Biochemist: The target is a thioredoxin-like fold domain-containing protein, with this sequence: MTNIKILTMPGCAHCPEAKELAFKMKEEMPDLMVEVIDVSKHPEVAVQYQLMSAPGIVVNDKLEWAGGVPKENDLREKLKSY

The starting binder is an antibody Fv: VH: QVQLQQSGAELVKPGASVKLSCKASGYTFTNHELYWVKQRPGQGLEWIGEIYPEDGDTNFNEKFKSKATLTVDKSSSTAYMQLSSLTSEDSAVYYCTRQNQGTYWGQGTLVTVSA VL: DIQMTQSPASLSVSVGETVTITCRASENIYNMLAWYQQKQGKSPQLLVYAASNLADGVPSRFSGSGSGTQYSLKINSLQSEDFGSYYCQHLRKVPFTFGGGTKLEIK

The two are predicted to dock like this:
């Protein structure tokens, strides 16, 4: 089962867009597991993925994008590759 | 391995512009933000701004917003910083860096502004 | 913008001593803080990320600590290769400003 985690931080400029994109993918792929994790409350998650600045976009436990948001089609193709 | 290879030293006159480059390799260029950092001789590090290569979106330290322009060329995996209206205050080493999932810095580009 | 106040600006110490460098943020940065070492003529290198996690290959004599607005880098049993400049940087939100730096010199 494909899992996506959106790693966020308060005041992060691109975090709203990252979350919106992930939930759009959930609408297209109902079996997609989506988590939003605020790393200000869960700093161990930032350490786990070596994230220095948000957003982080984690697909099946691999940090695939950081600091910005992929194009929708690129994220869709990544998610489908599993 | 991730590498950021910066362009060579520049000697330029006051009032001119200069365009510095940072060529990325060893990772998917569009997946990570690049930052630019200034360091004047004998002084500390200053964060200039960032660019997200996928869409070219930028954020700047307000101090540099009218001084620096950040662009990318996705086909060559190269980021650029143009510095305009150069003065002696712009003489510095300029770094590009990527700082998620490991930390990678370019070697720096020395810019010298001299009459 | 978040201001980073780093102290001291310089230190003169001997090999084998223990040093502490501090950074204070003007607002909560939620442990989104990195420490860098810079040797003369070289690019900065990451020592610590997320306030307390050592980067790969960094000796265990380095440690980071703190939370909220107060953060520290500690170097136990200083070695000759540890002389240079040290910087903190917050990464909570743009602009990702640096502290003013600490120059660590041999006494």
């Amino acid at each position: 089962m494909t899992n996506i985690k959106i790693l966020t931080m308060p005041g992060c400029a691109h975090c709203p867009e990252a979350k919106e994109l992930a939930f759009k993918m959930k609408e297209e792929m109902p079996d997609l597991m989506v988590e939003v994790i605020d790393v200000s409350k869960h700093p161990e998650v930032a350490v786990q993925y070596q994230l220095m600045s948000a957003p982080g976009i984690v697909v099946n436990d691999k940090l695939e994008w950081a600091g910005g948001v992929p194009k929708e089609n690129d994220l869709r193709e990544k998610l489908k590759s599993y | 391995q991730v590498q950021l290879q910066q362009s060579g030293a520049e000697l330029v006159k006051p009032g001119a512009s200069v365009k510095l480059s940072c060529k990325a390799s060893g990772y998917t260029f569009t997946n990570h933000e690049l930052y630019w950092v200034k360091q004047r001789p004998g002084q500390g590090l200053e964060w200039i701004g960032e660019i997200y290569p996928e869409d070219g979106d930028t954020n700047f330290n307000e101090k540099f917003k009218s001084k620096a322009t950040l662009t990318v060329d996705k086909s060559s995996s190269t980021a650029y910083m143009q510095l305009s209206s150069l003065t002696s205050e712009d003489s510095a080493v300029y770094y590009c860096t990527r700082q998620n999932q490991g930390t990678y810095w370019g070697q720096g580009t020395l810019v010298t502004v001299s009459a | 913008d978040i201001q980073m106040t780093q102290s001291p600006a310089s230190l003169s110490v001997s090999v084998g001593e223990t040093v502490t460098i501090t950074c204070r943020a003007s607002e909560n940065i939620y442990n989104m803080l990195a420490w860098y070492q810079q040797k003369q003529g070289k690019s900065p290198q990451l020592l610590v990320y997320a306030a307390s996690n050592l980067a790969d290959g960094v000796p265990s004599r380095f440690s980071g600590s703190g939370s909220g607005t107060q953060y520290s880098l500690k170097i136990n049993s200083l070695q000759s290769e540890d002389f240079g400049s040290y910087y903190c940087q917050h990464l909570r939100k743009v602009p990702f400003t640096f502290g003013g730096g600490t120059k660590l010199e041999i006494k």

Where do they meet?

Structural biologist: On a surface that includes the target's loops at Met9 to Gly11, Gln50 to Ser53 and Gly67 to Lys71, its Leu63 to Ala66 strand, and helical Val47. Numbering is sequential along each chain, and VH or VL marks a binder residue. All structures and binding effects here are predicted, not measured.

Biochemist: The first round is VL Tyr49Ser + Asn53Asp. Framework Tyr49 lies against target Val47, Gln50 and Met52, and CDR-L2 Asn53 against Val47. Is binding impaired?

Structural biologist: Yes, it's predicted to be, and the start remains the incumbent. No reliable pose emerges. Losing a ring and adding charge beside nonpolar side chains could both hurt, but their effects can't be separated.

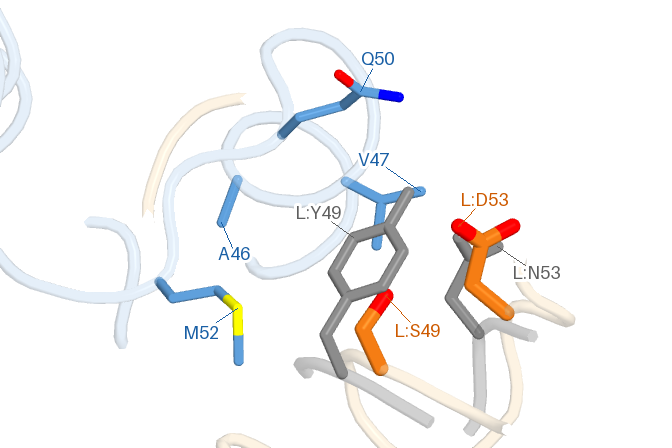
VL Tyr49Ser + Asn53Asp by target Val47, Gln50 and Met52, with old side chains gray, new ones orange and target residues blue. The close-ups each come from a single predicted structure, whose polar contacts are dashed; the text counts only contacts that most of the models share.

Biochemist: VH Tyr52, in CDR-H2, covers target Gly67, Gly68 and Val69. Does Tyr52His make a better binder?

Structural biologist: No, they're predicted to be on par, so tyrosine stays. Histidine meets target His14 instead. VL Met32 gains target Ser53, while VH Asn31 and Gln101 lose hydrogen bonds to the target's backbone. The changes may roughly cancel.

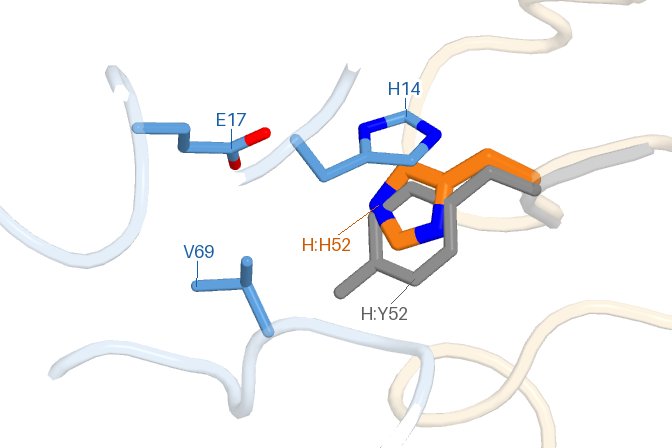
VH Tyr52His near target His14, Glu17 and Val69, with the old binder laid onto the new pose.

Biochemist: VL Tyr30, in CDR-L1, touches target Met9 and Ser40. Is Tyr30Trp likely to gain or lose affinity?

Structural biologist: Likely neither; modelled affinity holds, and the edit isn't kept. Tryptophan retains both contacts and adds target Pro10, apparently to little benefit.

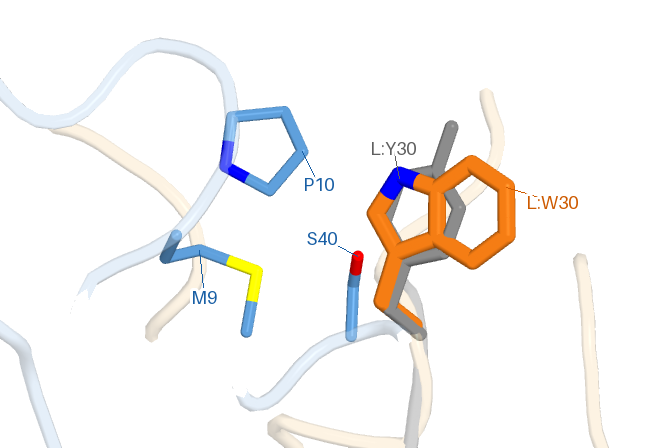
VL Tyr30Trp with target Met9, Pro10 and Ser40.

Biochemist: VH Asn31, in CDR-H1, rests on target Trp65 and hydrogen-bonds to it and to the backbones of Glu64 and Ala66. Does Asn31Val impair binding?

Structural biologist: No, predicted binding is preserved, though the incumbent stands. Valine keeps the Trp65 packing and the backbone-to-backbone bond with Ala66. The other hydrogen bonds seem dispensable, perhaps because water competes for such partners.

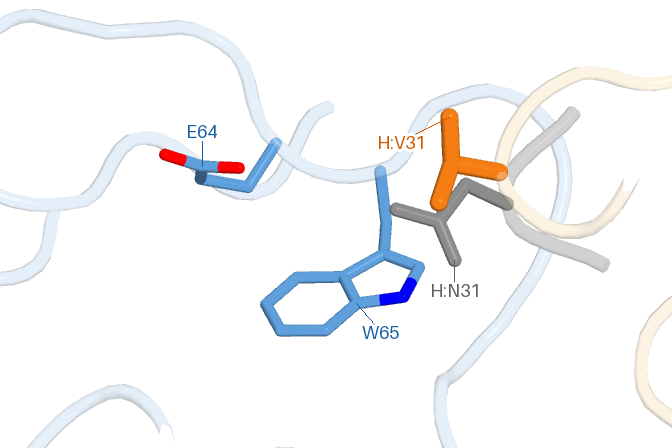
VH Asn31Val beside target Glu64 and Trp65.

Biochemist: VL Ala34, in CDR-L1, only grazes target Met52. Is the Ala34Gly version better?

Structural biologist: No, it's computed to be level, and alanine remains. Glycine is just as marginal a contact, suggesting the methyl adds little. VL Arg92 picks up target Pro10, while VH Gln99 loses Met52.

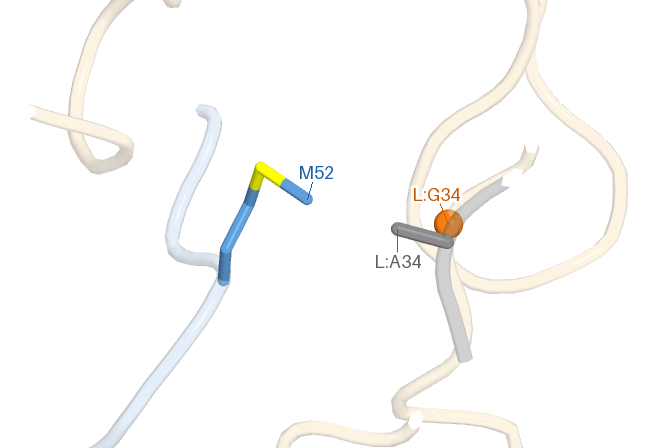
VL Ala34Gly near target Met52.

Biochemist: VH His32, in CDR-H1, hardly reaches target Glu64 and Ala66. Would His32Phe gain or lose affinity?

Structural biologist: It's predicted to gain a great deal, and becomes the incumbent. Phenylalanine settles against target Leu63 and Ala66. A nonpolar ring probably covers this hydrophobic patch of strand better, without the cost of taking histidine's nitrogens out of water.

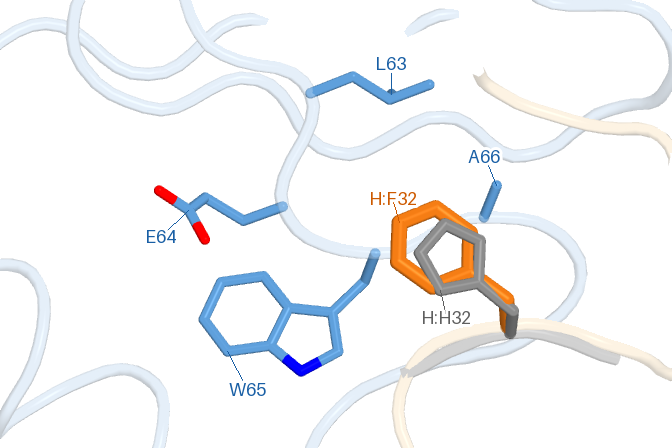
VH His32Phe along target Leu63 to Ala66.

Biochemist: In this incumbent, VL Tyr49 contacts target Gln50 and Met52. Is binding impaired by Tyr49Arg?

Structural biologist: Yes, in the prediction, so tyrosine stays. Arginine keeps only Gln50, while VL Tyr30 loses target Met9 and VL Leu91 loses Ser53. A flexible, charged chain is probably a poorer partner for methionine than a ring.

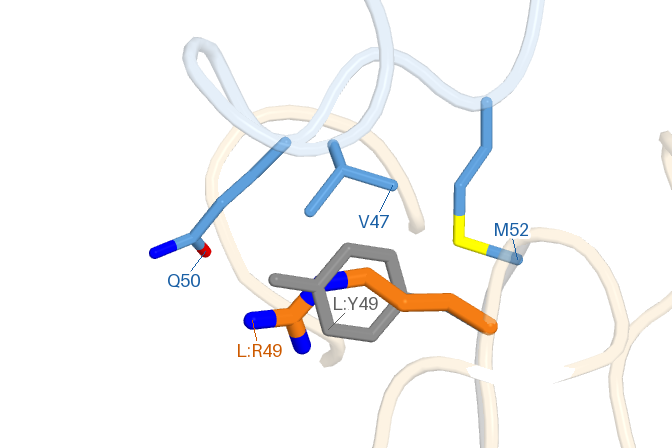
VL Tyr49Arg with target Val47, Gln50 and Met52.

Biochemist: VH Asn100, in CDR-H3, packs against target Met52 and Ala66, and hydrogen-bonds to the Met52 and Ser53 backbone and the Ser53 side chain. Does Asn100Ser improve on the incumbent?

Structural biologist: No, it's a poorer binder as modelled, and is dropped. Serine only skims these residues, and VL Leu91 loses target Ser53. Asparagine's amide can donate and accept hydrogen bonds at a reach that serine probably can't match.

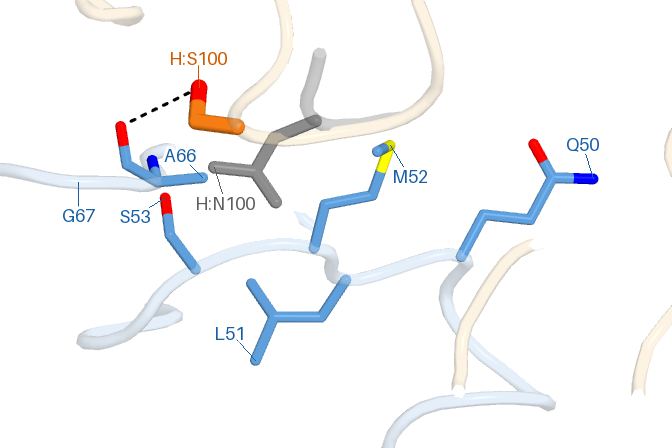
VH Asn100Ser among target Gln50 to Ser53, Ala66 and Gly67.

Biochemist: Next door, VH Gln101 bonds backbone to backbone with target Gln50 and also hydrogen-bonds to the Leu63 backbone. Gain or loss for Gln101Gly?

Structural biologist: A predicted gain, making it the incumbent. The Gln50 bond survives and the Leu63 bond goes. VH Tyr52 and VL Tyr49 gain hydrogen bonds to the target backbone at Val69 and Val47 respectively, although VH Asn100 loses its Met52 packing and VL Leu91 its Ser53 contact. Glycine's small size and flexibility may let the Fv seat better.

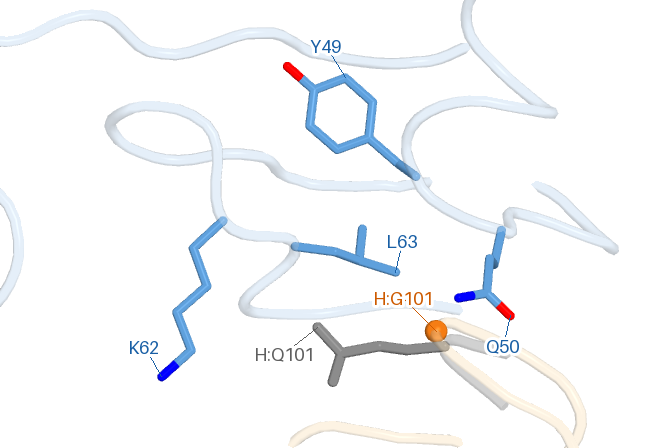
VH Gln101Gly near target Tyr49, Gln50, Lys62 and Leu63.

Biochemist: VH Phe32 now lies on target Leu63, Glu64 and Ala66, and VH Gly101 holds the Gln50 backbone. Does Phe32Asp + Gly101Tyr impair binding?

Structural biologist: Yes, severely by prediction, and it's discarded. There's no trustworthy pose to read. Aspartate would bring negative charge to a nonpolar patch beside Glu64, and tyrosine could crowd CDR-H3. Either or both may be responsible.

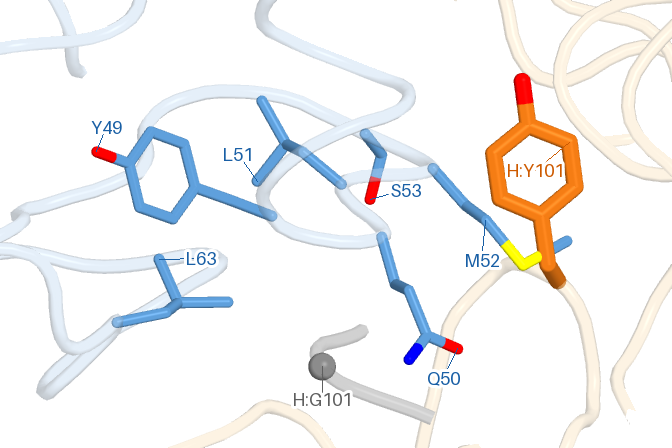
VH Gly101Tyr near target Tyr49 to Ser53 and Leu63, with the variant laid onto the earlier design's pose.

Biochemist: VH Gln99, in CDR-H3, leans on target Met52. Is Gln99Met the better binder?

Structural biologist: No, the prediction is a tie, so glutamine stays. Methionine merely brushes target Gln50 and Met52. VL Arg92 gains target Pro10, but VL Tyr30 loses Met9 and VL Met32 loses Met52. Greater hydrophobicity alone doesn't seem to help.

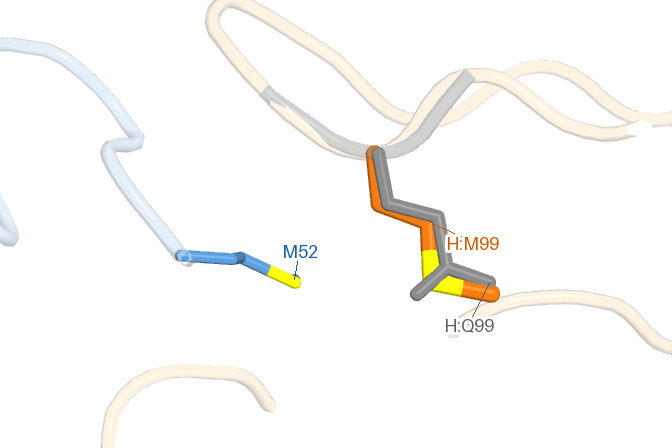
VH Gln99Met beside target Met52.

Biochemist: VL Met32, in CDR-L1, touches target Met9 and Met52. Which way does Met32Tyr move affinity?

Structural biologist: Down, as computed, so it isn't adopted. Tyrosine contacts target Met9 and Val39 and hydrogen-bonds to the Val39 and Ser40 backbone, but leaves Met52. VH Glu33 gains a bond to target Ser53 and VH Asn100 regains Met52, whereas VH Gln99 loses Met52 and VL Tyr30 loses Met9 and Ser40. The new bonds may not repay the disturbed packing.

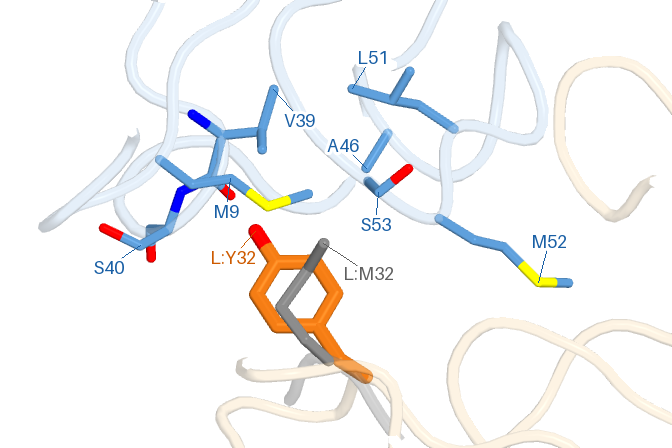
VL Met32Tyr among target Met9, Val39, Ser40 and Met52.

Biochemist: VH Gln99 contacts target Met52, which VL Ala34 just grazes. Is binding impaired by VH Gln99Leu + VL Ala34Arg?

Structural biologist: Yes, the predicted loss is large, and the incumbent stands. No dependable pose is found. A long, charged arginine may not fit where alanine sits, but leucine's share is unknown.

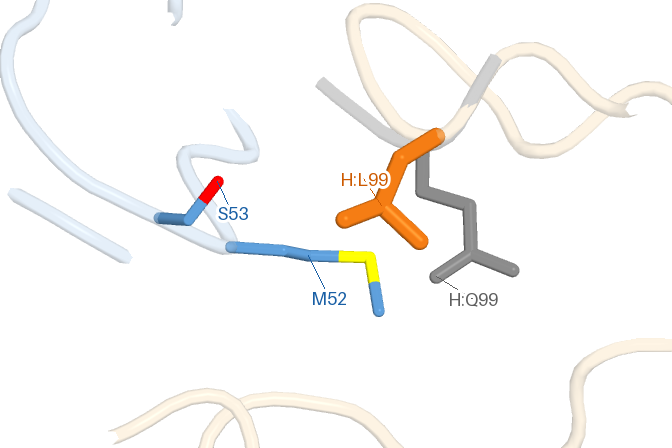
VH Gln99Leu near target Met52 and Ser53, with the variant laid onto the earlier design's pose.

Biochemist: VL Tyr30 again touches target Met9 and Ser40. With VH Phe32 and Gly101 in place, does VL Tyr30Trp make a better binder?

Structural biologist: No, this time it's predicted to be poorer, and tyrosine stays. Tryptophan touches the same two residues, without the earlier Pro10 contact. The contacts don't really explain the drop, but an edit's effect can depend on its background.

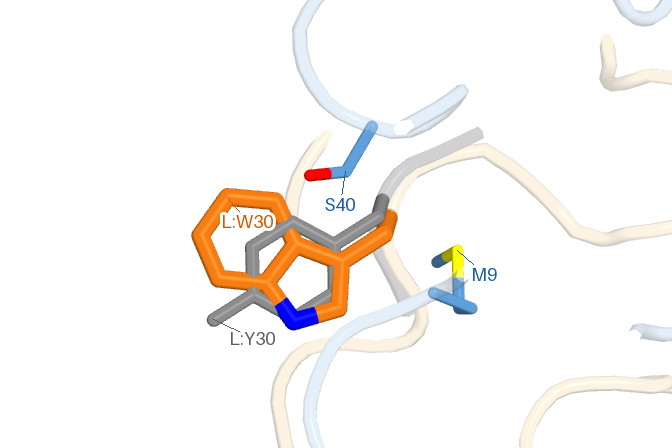
VL Tyr30Trp with target Met9 and Ser40.

Biochemist: VH Tyr52 covers target Gly67 to Val69 and bonds to the Val69 backbone, while VH Gln99 touches Met52. Does Tyr52Trp + Gln99Ile gain or lose affinity?

Structural biologist: It's expected to gain, and takes over as incumbent. Tryptophan spans target Trp65 to Val69 and keeps the bond; isoleucine contacts Met52. VH Asn100, VL Leu46 and VL Arg92 pick up target Leu51, Met52 and Pro10 respectively. VH Asp57 loses its bond to target His14, and VL Tyr30 leaves Met9 and Ser40. A broad ring plausibly suits the exposed backbone of a glycine-rich loop, and isoleucine suits methionine, but neither edit can be credited alone.

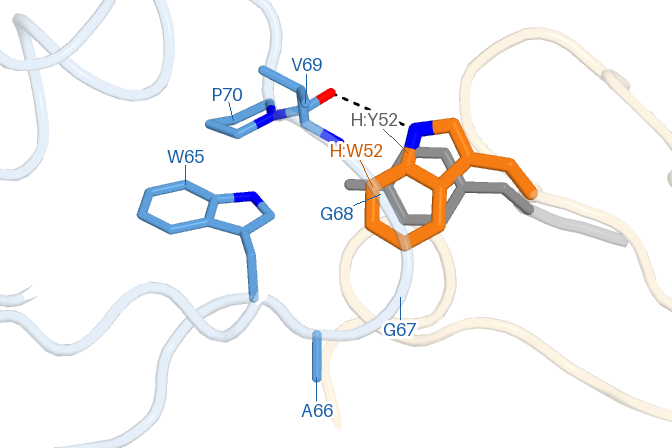
VH Tyr52Trp along target Trp65 to Pro70.

Biochemist: VL Tyr49 now packs against target Val47 and Met52 and bonds to the Val47 backbone. Does Tyr49His impair binding?

Structural biologist: No, modelled binding is preserved, and the incumbent is unchanged. Histidine loses the bond but keeps both packing contacts, and VL Phe96 gains target Ser53. Given the arginine result, a ring seems to matter more than the hydroxyl.

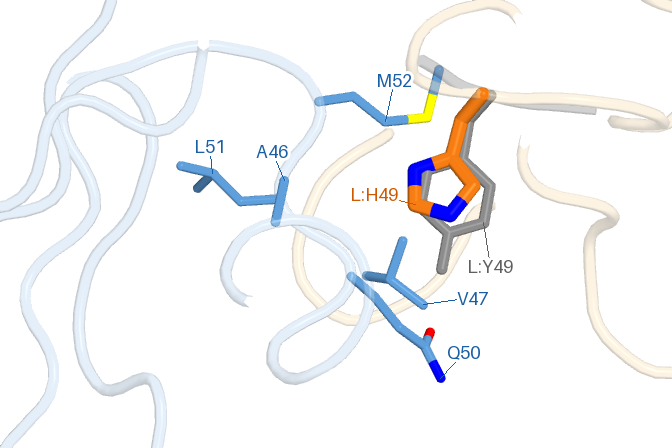
VL Tyr49His near target Ala46, Val47 and Gln50 to Met52.

Biochemist: Which design is best overall?

Structural biologist: The one carrying VH His32Phe + Tyr52Trp + Gln99Ile + Gln101Gly, with VL unchanged. It's predicted to bind far better than the start, with a confidently modelled interface. Its sequence is: VH: QVQLQQSGAELVKPGASVKLSCKASGYTFTNFELYWVKQRPGQGLEWIGEIWPEDGDTNFNEKFKSKATLTVDKSSSTAYMQLSSLTSEDSAVYYCTRINGGTYWGQGTLVTVSA VL: DIQMTQSPASLSVSVGETVTITCRASENIYNMLAWYQQKQGKSPQLLVYAASNLADGVPSRFSGSGSGTQYSLKINSLQSEDFGSYYCQHLRKVPFTFGGGTKLEIK

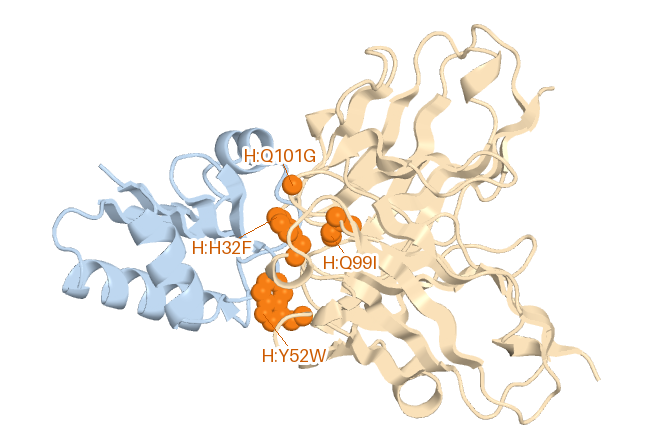
The final complex, with the target pale blue, the binder pale orange and side chains that differ from the start as orange spheres.

Biochemist: So what does this target want from a binder?

Structural biologist: The predictions favor nonpolar cover around precise backbone hydrogen bonds. Phenylalanine at VH 32, over target Leu63 and Ala66, gives the largest single-edit gain. VH 100 wants asparagine's reach to target Met52 and Ser53, and VH 101 does best as glycine, bonding to Gln50 through its backbone. Tryptophan at VH 52, across the target's glycine loop, is favored together with isoleucine at VH 99. That isoleucine joins VL Leu46, Leu91 and a ring at VL 49 around target Met52. VH 31 accepts asparagine or valine.

The predictions argue against arginine at VL 49, serine at VH 100, and bulkier rings at VL 30 and 32. They also disfavor the pairs that put charge near the target's nonpolar patches, though charge isn't isolated as the cause. Extra contacts or hydrogen bonds alone don't ensure better predicted binding.